# Side-chain changes in a minibinder against a Rhodobacterales histidine phosphatase

The target is a histidine phosphatase family protein from Rhodobacterales, possibly just one domain of it. The site is a long loop carrying exposed aromatic side chains, together with the helices and shorter loops beside it. The binder is a helical miniprotein of 83 residues.

Target sequence: MEKKQAQDLIARLSYIRPDGAYSSPYLRALDTIRPFCDSAGLDIQTDPDLAERQLKPFDLWLPFDELIHHLRLSFENWDYKMEGGEPLNDTQRRALRGLRKIAQSNFERPIVAAHGNLIATVLGAIDPDFGFEQWRAMKNPHLYALSYQQDQLRGFEDIG

Starting binder: MKEFQLKYIEALTKNLIFNLEISGKKMGEIKSDEEFKEVMIKLFENNYDKFKDVFDEFGMSKEEVKEVQKKLFDKFMKEGLDF

Backbone model:
């Protein structure tokens, strides 16, 4: 994934010409945009508000079918949480807080590297039908363009 | 090692990685792929009782499985993951 998809991602980001870079503090999010940012001379700023949704405690192991079950419950009721986890509404609240800070920056076209559940909560703020099936169908990597007006998230476009 | 045994370990390794990636805050404390690999192996070890019968049937020790998992981890970090 990284070598071939990183080269594909560099080409697409070069066409967009971002002037700023933000990321989740997670290594995998940083690594998604680092090859482009290194080549473009962009510094990556991290923000814990962009970290992935915590579904469950870090040291708990669950088989795939149980993880999927709890993820489905989460999208059916955004206040749902496992003990030691975070509901999607809390993830959305902090994600929108983090993105507002970026929208208020001096950058004209910033990029943001983040994670599937977090991105889904942002898109769900615009499209209330964005749920489990839409989250599960998200590709990695994948680009969305967000539109802000007067510090308010107005819309999004799936740009591939 | 037979192909179905590798596929089983491969699926388990992906599951362990996914378990860690959806666990939020502590993932932000991991600063290298080597740290991530160590945490994945520790999660496997802490839950080995759930897999022991399968790997006994495969004729593989816990340590042999861990070595395969470490190689698969390196492969997945290089190639990426689909869940």
């Amino acid at each position: 994934m990284e070598k071939k998809q990183a080269q594909d991602l560099i080409a697409r980001l070069s066409y967009i010409r971002p002037d700023g870079a933000y990321s989740s503090p997670y290594l995998r999010a940083l690594d998604t945009i680092r090859p482009f940012c290194d080549s473009a001379g962009l510094d990556i700023q991290t923000d814990p508000d962009l970290a992935e949704r915590q579904l469950k405690p870090f040291d708990l192991w669950l088989p795939f079918d149980e993880l999927i079950h709890h993820l489905r419950l989460s999208f059916e009721n955004w206040d749902y949480k496992m003990e030691g986890g975070e509901p999607l509404n809390d993830t959305q609240r902090r994600a929108l807080r983090g993105l507002r800070k970026i929208a208020q920056s001096n950058f004209e076209r910033p990029i943001v590297a983040a994670h599937g559940n977090l991105i889904a909560t942002v898109l769900g703020a615009i499209d209330p039908d964005f749920g489990f099936e839409q989250w599960r169908a998200m590709k990695n990597p994948h680009l969305y363009a967000l539109s802000y007006q007067q510090d308010q998230l107005r819309g999004f476009e799936d740009i591939g | 090692m037979k192909e179905f045994q590798l596929k089983y370990i491969e699926a388990l390794t992906k599951n362990l990685i996914f378990n860690l990636e959806i666990s939020g805050k502590k993932m932000g404390e991991i600063k290298s792929d080597e740290e991530f690999k160590e945490v994945m192996i520790k999660l496997f070890e802490n839950n080995y009782d759930k897999f022991k019968d399968v790997f006994d049937e495969f004729g593989m020790s816990k340590e042999e499985v861990k070595e395969v998992q470490k190689k698969l981890f390196d492969k997945f970090m290089k190639e990426g993951l689909d869940f």

All structures and outcomes here are computed, with binding changes reflecting how a prediction model rates each interface. Each variant is made from the working design, meaning the best so far, and compared with it. Substitutions are always in the binder.

## The end of helix 1 and the start of helix 2

Should aspartate be put in place of Ser23 and methionine in place of Gly24, predicted recognition of the target deteriorates sharply. Ser23 hydrogen-bonds to target Lys56 and rests against Phe58, while the Gly24 backbone bonds to target Tyr26. The variant cannot be placed reliably on the target. A new charge or a lost glycine could each disturb this turn, but the pair is discarded without the two being separated.

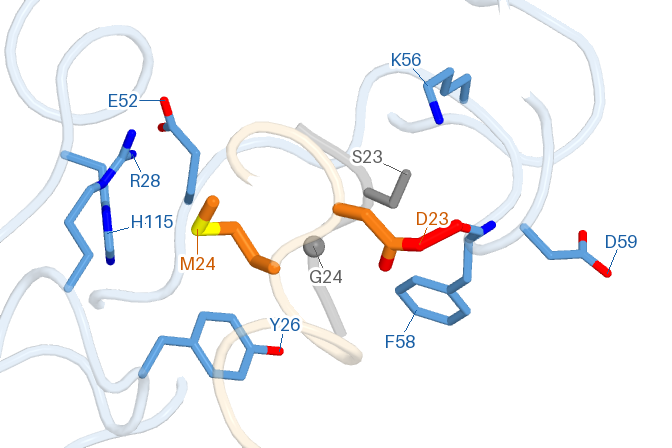
Aspartate in place of Ser23 and methionine in place of Gly24 near target Tyr26, Lys56 and Phe58, with old side chains gray, new ones orange and target residues blue. Here and below, any dashes link polar atoms that lie close in one sampled model; the text follows the consensus of the predictions, so the two can differ.

In terms of predicted binding, valine in place of Ile22 with isoleucine in place of Leu81 makes the binder superior to the working design. Val22 keeps the backbone-to-backbone hydrogen bond with target Leu55 and still lies against Leu55 and Lys56, but no longer reaches Leu67. Loop residue 81 has no lasting contact in either form. The contacts don't explain the gain, and both substitutions carry forward.

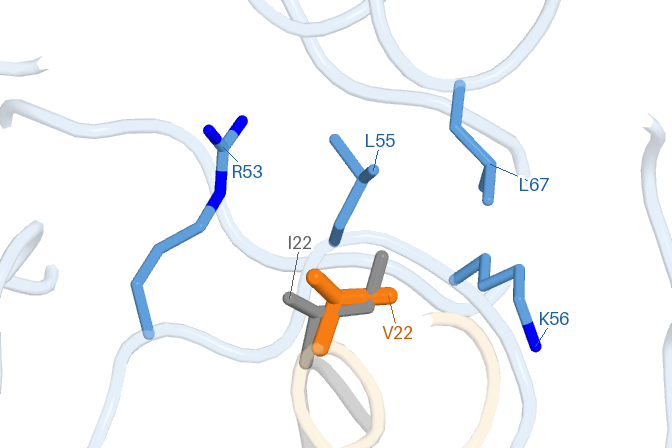
Valine in place of Ile22, with target Leu55, Lys56 and Leu67.

On this prediction, methionine in place of Leu20 would leave binding about the same. Both side chains lie against target Phe58, so either flexible or branched hydrophobic cover seems to suit that ring. A few contacts shift elsewhere, and Leu20 stays.

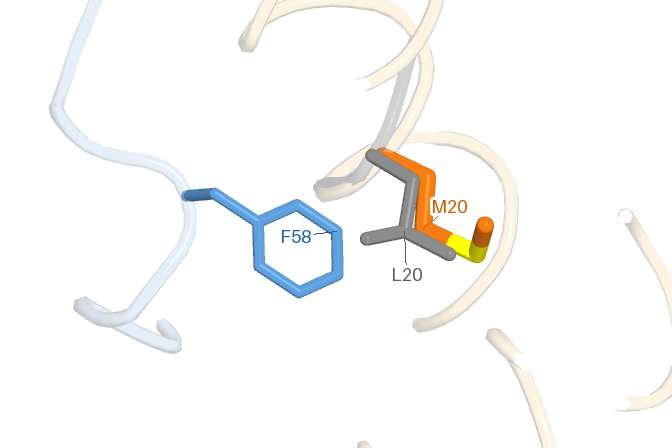
Methionine in place of Leu20, beside target Phe58.

So here's the deal with alanine in place of Gly28: the variant is expected to bind about as well as the working design. In helix 2, the glycine only grazes target Pro25 and Tyr26, whereas the added methyl settles against both. There is evidently room for it, but the substitution isn't adopted here.

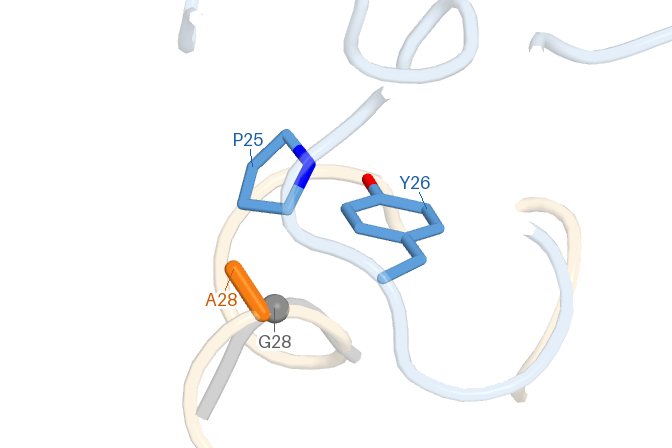
Alanine in place of Gly28, with target Pro25 and Tyr26.

## Helix 1 along the long loop

Carrying serine in place of Asn15, isoleucine in place of Val22 and tyrosine in place of Lys25, the modelled complex appears less stable than with the working design. Ser15 keeps a hydrogen bond to target Trp61 but loses asparagine's packing there and its bond to the Leu62 backbone. Ile22 reaches target Leu67 but lets go of Leu55 and Lys56, and Tyr25 retains the backbone bond to target Tyr26. A looser hold on the loop is a plausible cause, and the set is dropped.

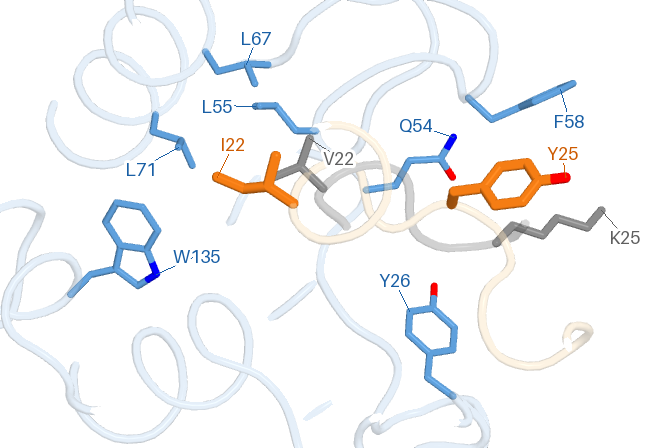
Isoleucine in place of Val22 and tyrosine in place of Lys25, with target Tyr26, Leu55 and Leu67.

Should glutamine be put in place of Asn19 and methionine in place of Lys50, recognition is predicted to fall off steeply. The longer Gln19 adds contact with target Leu62 and Leu67 but loses the side-chain hydrogen bond to Lys56. Met50, in helix 3, lies against target Trp61 as the lysine does. Meanwhile, binder Asn15 loses its bonds to Trp61 and Leu62. Glutamine may be disrupting its neighbor, though Met50 could also contribute. Neither is kept.

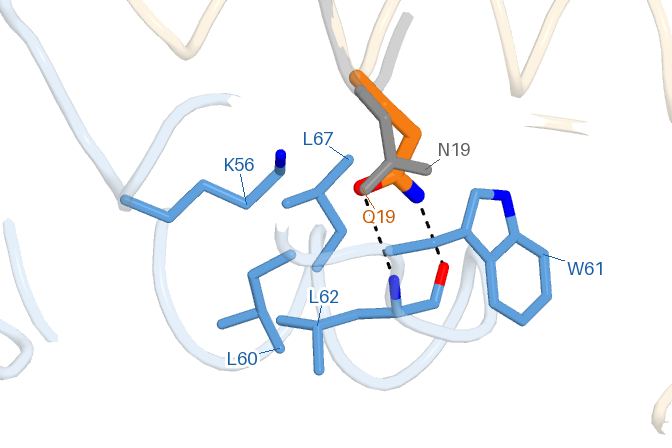
Glutamine in place of Asn19, with target Lys56, Trp61, Leu62 and Leu67.

## Around target Phe58, Tyr26 and Arg28

For binding the target, tyrosine in place of Lys26 presumably makes the binder far inferior to the working design. The lysine in helix 2 lies against target Phe58, probably using the hydrocarbon part of its chain. With tyrosine, the model finds no dependable binding arrangement. A rigid ring may not fit where a flexible chain does, and Lys26 stays.

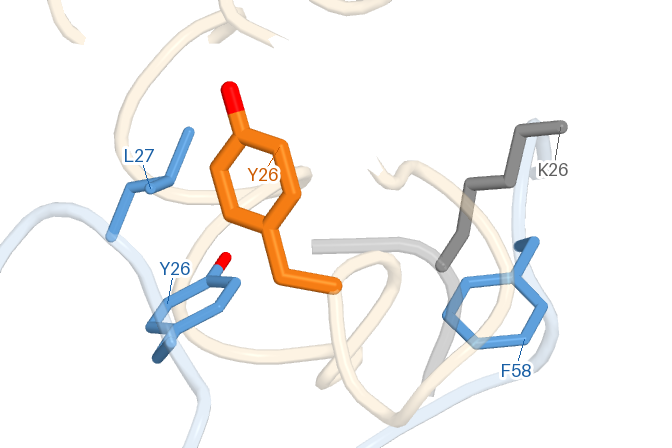
Tyrosine in place of Lys26, with target Tyr26, Leu27 and Phe58.

On this prediction, leucine in place of Met27 would make little difference to binding. Methionine rests against target Tyr26, which the shorter leucine only brushes. That contact therefore seems to contribute little. The working design keeps methionine.

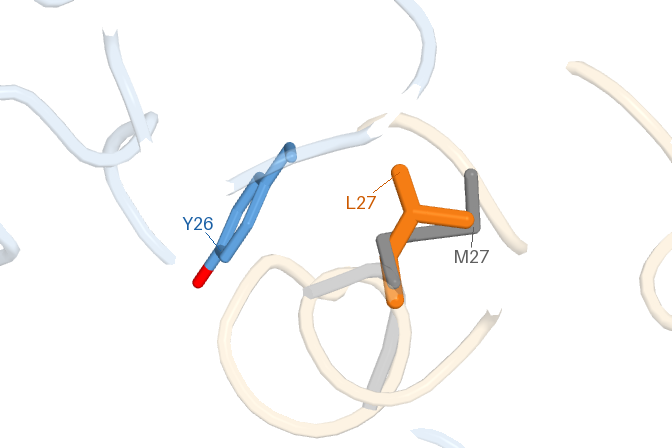
Leucine in place of Met27, beside target Tyr26.

Here's the deal with aspartate in place of Glu21 plus lysine in place of Gln69: predicted binding is much worse. Glu21, in helix 1, lies along target Arg28 and forms a salt bridge with it, while Gln69 in helix 4 has no regular target contact. The variant yields no trustworthy complex to inspect. Aspartate keeps the charge but may be too short to lie along the arginine, although an effect of Lys69 can't be excluded. Both are dropped.

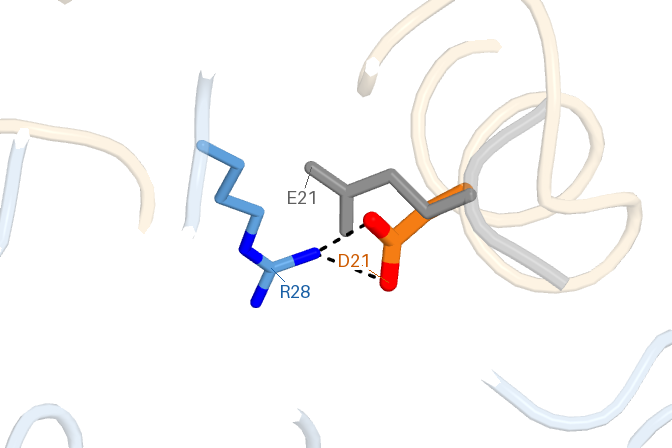
Aspartate in place of Glu21, beside target Arg28.

## Target Trp61 and the loop leading to it

With tyrosine in place of Leu16 and histidine in place of Lys50, the predicted complex appears less stable than with the working design. Tyr16 in helix 1 meets target Trp61, which leucine hardly reaches. However, His50 largely gives up lysine's contact with that ring, and binder Leu43 loses it too. Cover gained on one side seems not to repay cover lost from helix 3, and neither substitution stays.

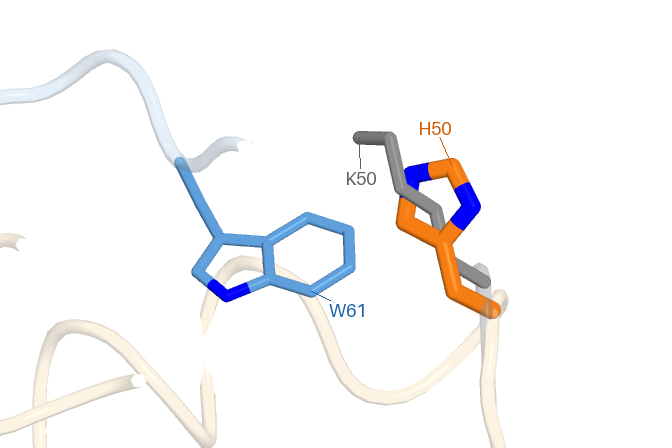
Histidine in place of Lys50, beside target Trp61.

Should serine alone be put in place of Asn15, modelled recognition deteriorates. Serine again keeps the hydrogen bond to target Trp61 while losing the packing and the bond to the Leu62 backbone. This time the substitution is isolated, which suggests the loop needs the reach and extra bonding capacity of asparagine's amide. It may also account for some of the earlier triple variant's decline. Asn15 remains.

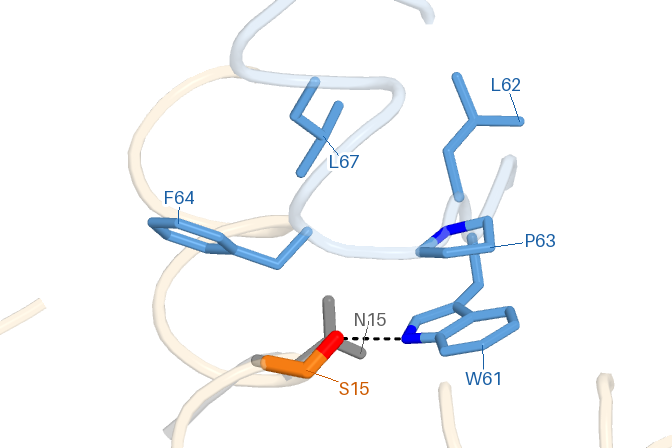
Serine in place of Asn15, with target Trp61, Leu62 and Phe64.

As far as predicted binding goes, glycine in place of Ser23 makes the binder superior to the working design. Serine's hydrogen bond to target Lys56 and its packing against Phe58 give way to light contact with Gln54, Lys56 and Phe58, so added contacts don't explain it. Glycine may relieve crowding or let the end of helix 1 turn more easily, which would also fit the poor showing of the variant with aspartate here. Gly23 is carried forward.

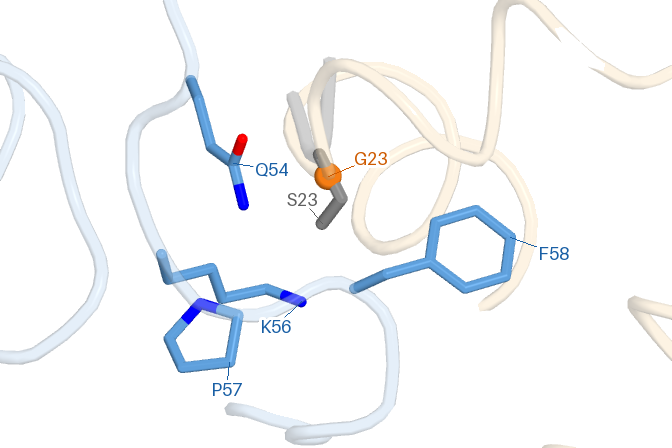
Glycine in place of Ser23, with target Gln54, Lys56 and Phe58.

On this prediction, phenylalanine in place of Leu43 would make binding stronger. From helix 3, leucine contacts target Asp59 and Trp61, and the broader ring adds Leu60. Covering more of the loop probably outweighs the accompanying loss of binder Asn19's side-chain bond to target Lys56. That bond thus looks dispensable, and Phe43 joins the working design.

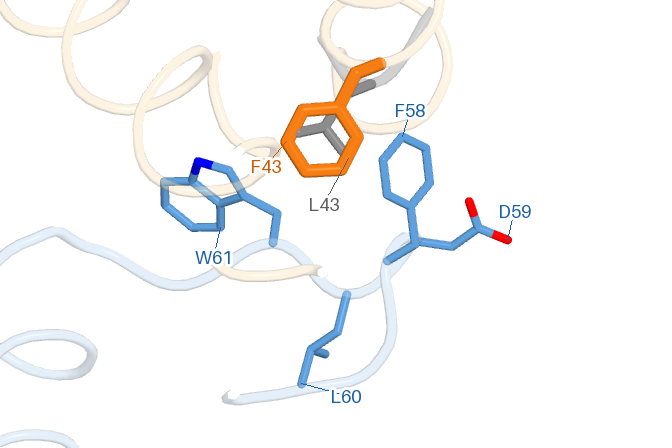
Phenylalanine in place of Leu43, with target Asp59, Leu60 and Trp61.

So here's the deal with histidine in place of Asn47: expected binding is about the same. One helical turn beyond Phe43, histidine keeps asparagine's contact with target Trp61 and adds a hydrogen bond to the Asp59 backbone. The new bond may merely replace one to water. Asn47 is retained.

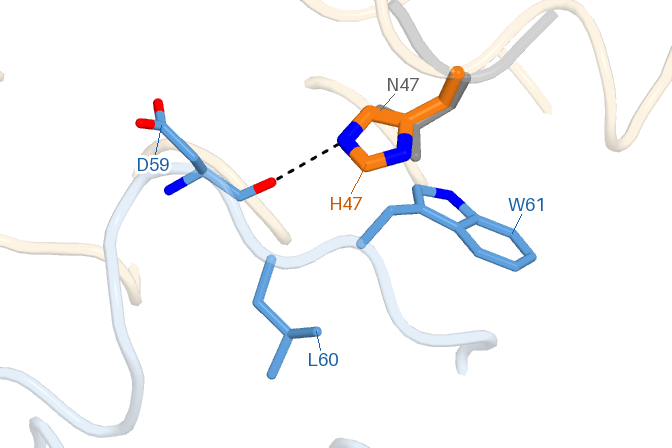
Histidine in place of Asn47, with target Asp59, Leu60 and Trp61.

Carrying histidine in place of Glu21 and tryptophan in place of Phe43, the computed complex appears far less stable than with the working design. His21 still lies against target Arg28, with a hydrogen bond replacing the salt bridge. Trp43 touches target Trp61 but loses Asp59 and Leu60, so it may be too bulky to sit as phenylalanine does. Either substitution could be responsible, and both are discarded.

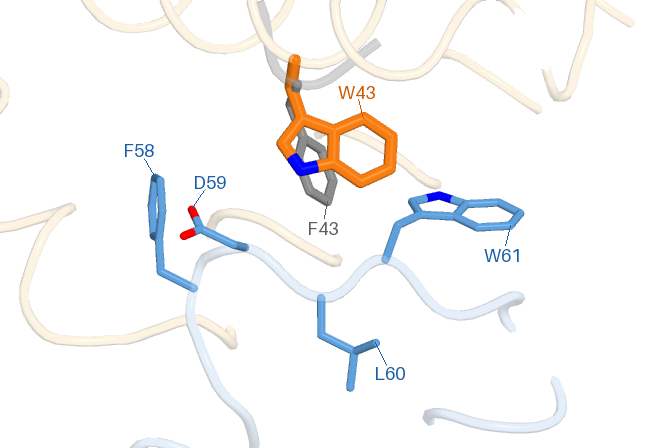
Tryptophan in place of Phe43, with target Asp59, Leu60 and Trp61.

## Helix 4 and the edges of the interface

Should isoleucine be put in place of Val68, recognition is predicted to continue essentially unaltered. This helix 4 position makes no sustained target contact with either side chain, so a conservative swap has little to act on. Val68 stays.

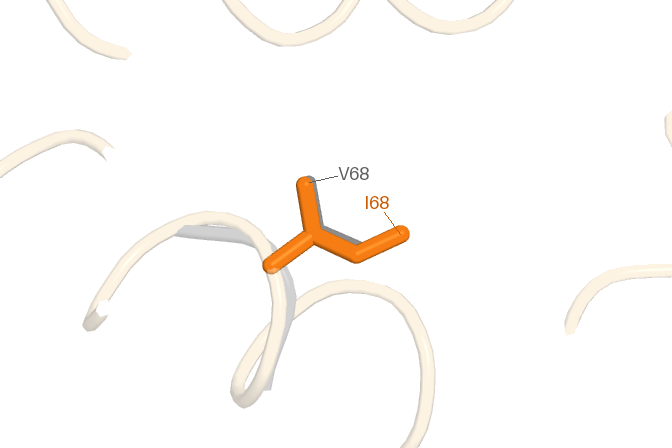
Isoleucine in place of Val68, with no target residue near enough to draw.

In terms of modelled binding, tyrosine in place of Glu21, proline in place of Lys25 and alanine in place of Gly28 together make the binder superior to the working design. Tyr21 gives up the salt bridge but lies against target Arg28 and gains a backbone hydrogen bond to it. An aromatic face can pair well with arginine's flat, charged tip. Pro25 loses the backbone bond to target Tyr26 and only skims Tyr26 and Gln54, though it may stiffen the start of helix 2. Ala28 again meets target Pro25 and Tyr26.

Alanine alone made little difference in an earlier working design, which hints at the other two or the combination. All three carry forward.

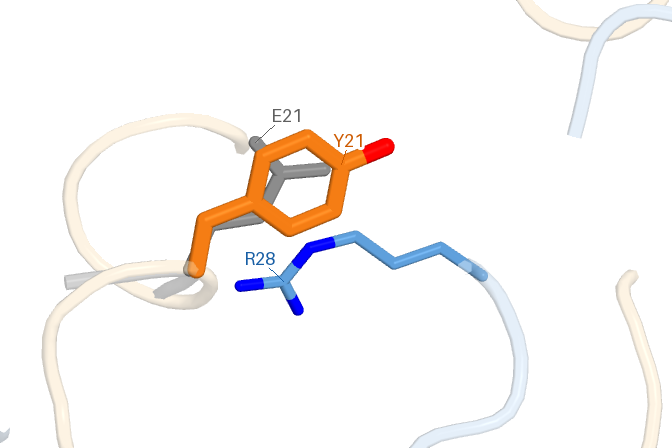
Tyrosine in place of Glu21, beside target Arg28.

On this prediction, tyrosine in place of Lys31, tyrosine in place of Phe51 and lysine in place of Gly80 would make binding much weaker. Loop residue 31 hardly reaches target Leu27 in either form, and Tyr51 in helix 3 keeps contact with Trp61. Lys80 meets target Met1, whereas the loop glycine only grazes Glu2. Elsewhere, binder Leu12 and Leu16 gain contact with target Trp61 while Lys50 loses it, and binder Phe83 comes off target Phe64. This rearrangement may explain the decline but can't be pinned on one substitution, and none is kept.

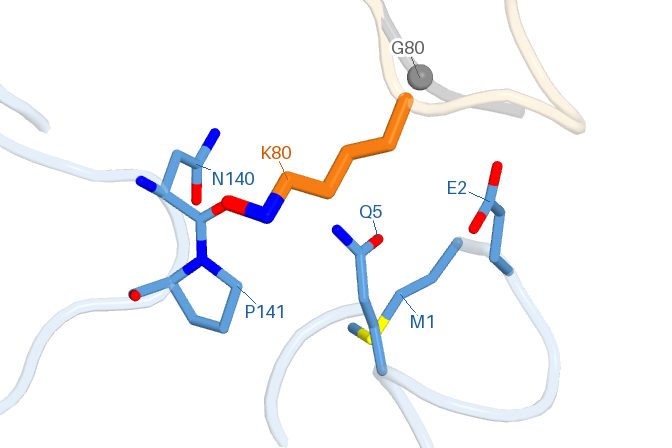
Lysine in place of Gly80, with target Met1, Glu2 and Gln5.

## What this target wants from a binder

The best design carries Tyr21, Val22, Gly23, Pro25, Ala28, Phe43 and Ile81. It is predicted to bind far better than the starting binder, with a confidently modelled interface.

Its sequence: MKEFQLKYIEALTKNLIFNLYVGGPKMAEIKSDEEFKEVMIKFFENNYDKFKDVFDEFGMSKEEVKEVQKKLFDKFMKEGIDF

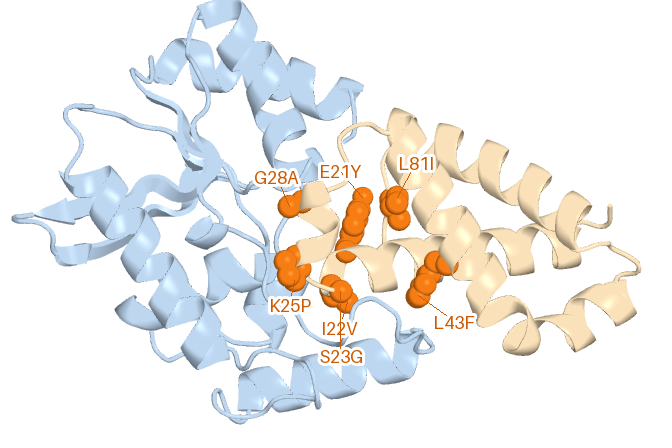
The whole final complex, with the target pale blue, the binder pale orange and side chains that differ from the start as orange spheres.

The predictions favor a binder that follows the backbone of the target's long loop and covers its aromatic rings. Binder Asn15 and Asn19 both bond to the target's Leu62 backbone, and short amides are preferred, most clearly at 15. Val22 pairs backbones with target Leu55. In the final complex, the Gly23 backbone bonds to target Gln54 and Phe58, and Gly24 to Tyr26, so this turn seems best kept compact.

Around target Trp61, the predictions favor phenylalanine at binder position 43, alongside Asn47, Lys50 and Phe51. Target Phe58 is covered by binder Leu20, Lys26, Met27 and Val39, with some latitude among aliphatic side chains at 20 and 27. Binder Phe18, never varied, lies against target Phe64, Leu67 and Leu71. Opposite target Arg28, a salt bridge looks optional, since tyrosine at 21 works in company with Pro25 and Ala28.

The clearest things to avoid, in these predictions, are serine at 15 and tyrosine at 26. Aspartate at 21 or 23, histidine at 21, methionine at 24, glutamine at 19, tryptophan at 43 and replacements for Lys50 are also suspect, though each appears only alongside other substitutions.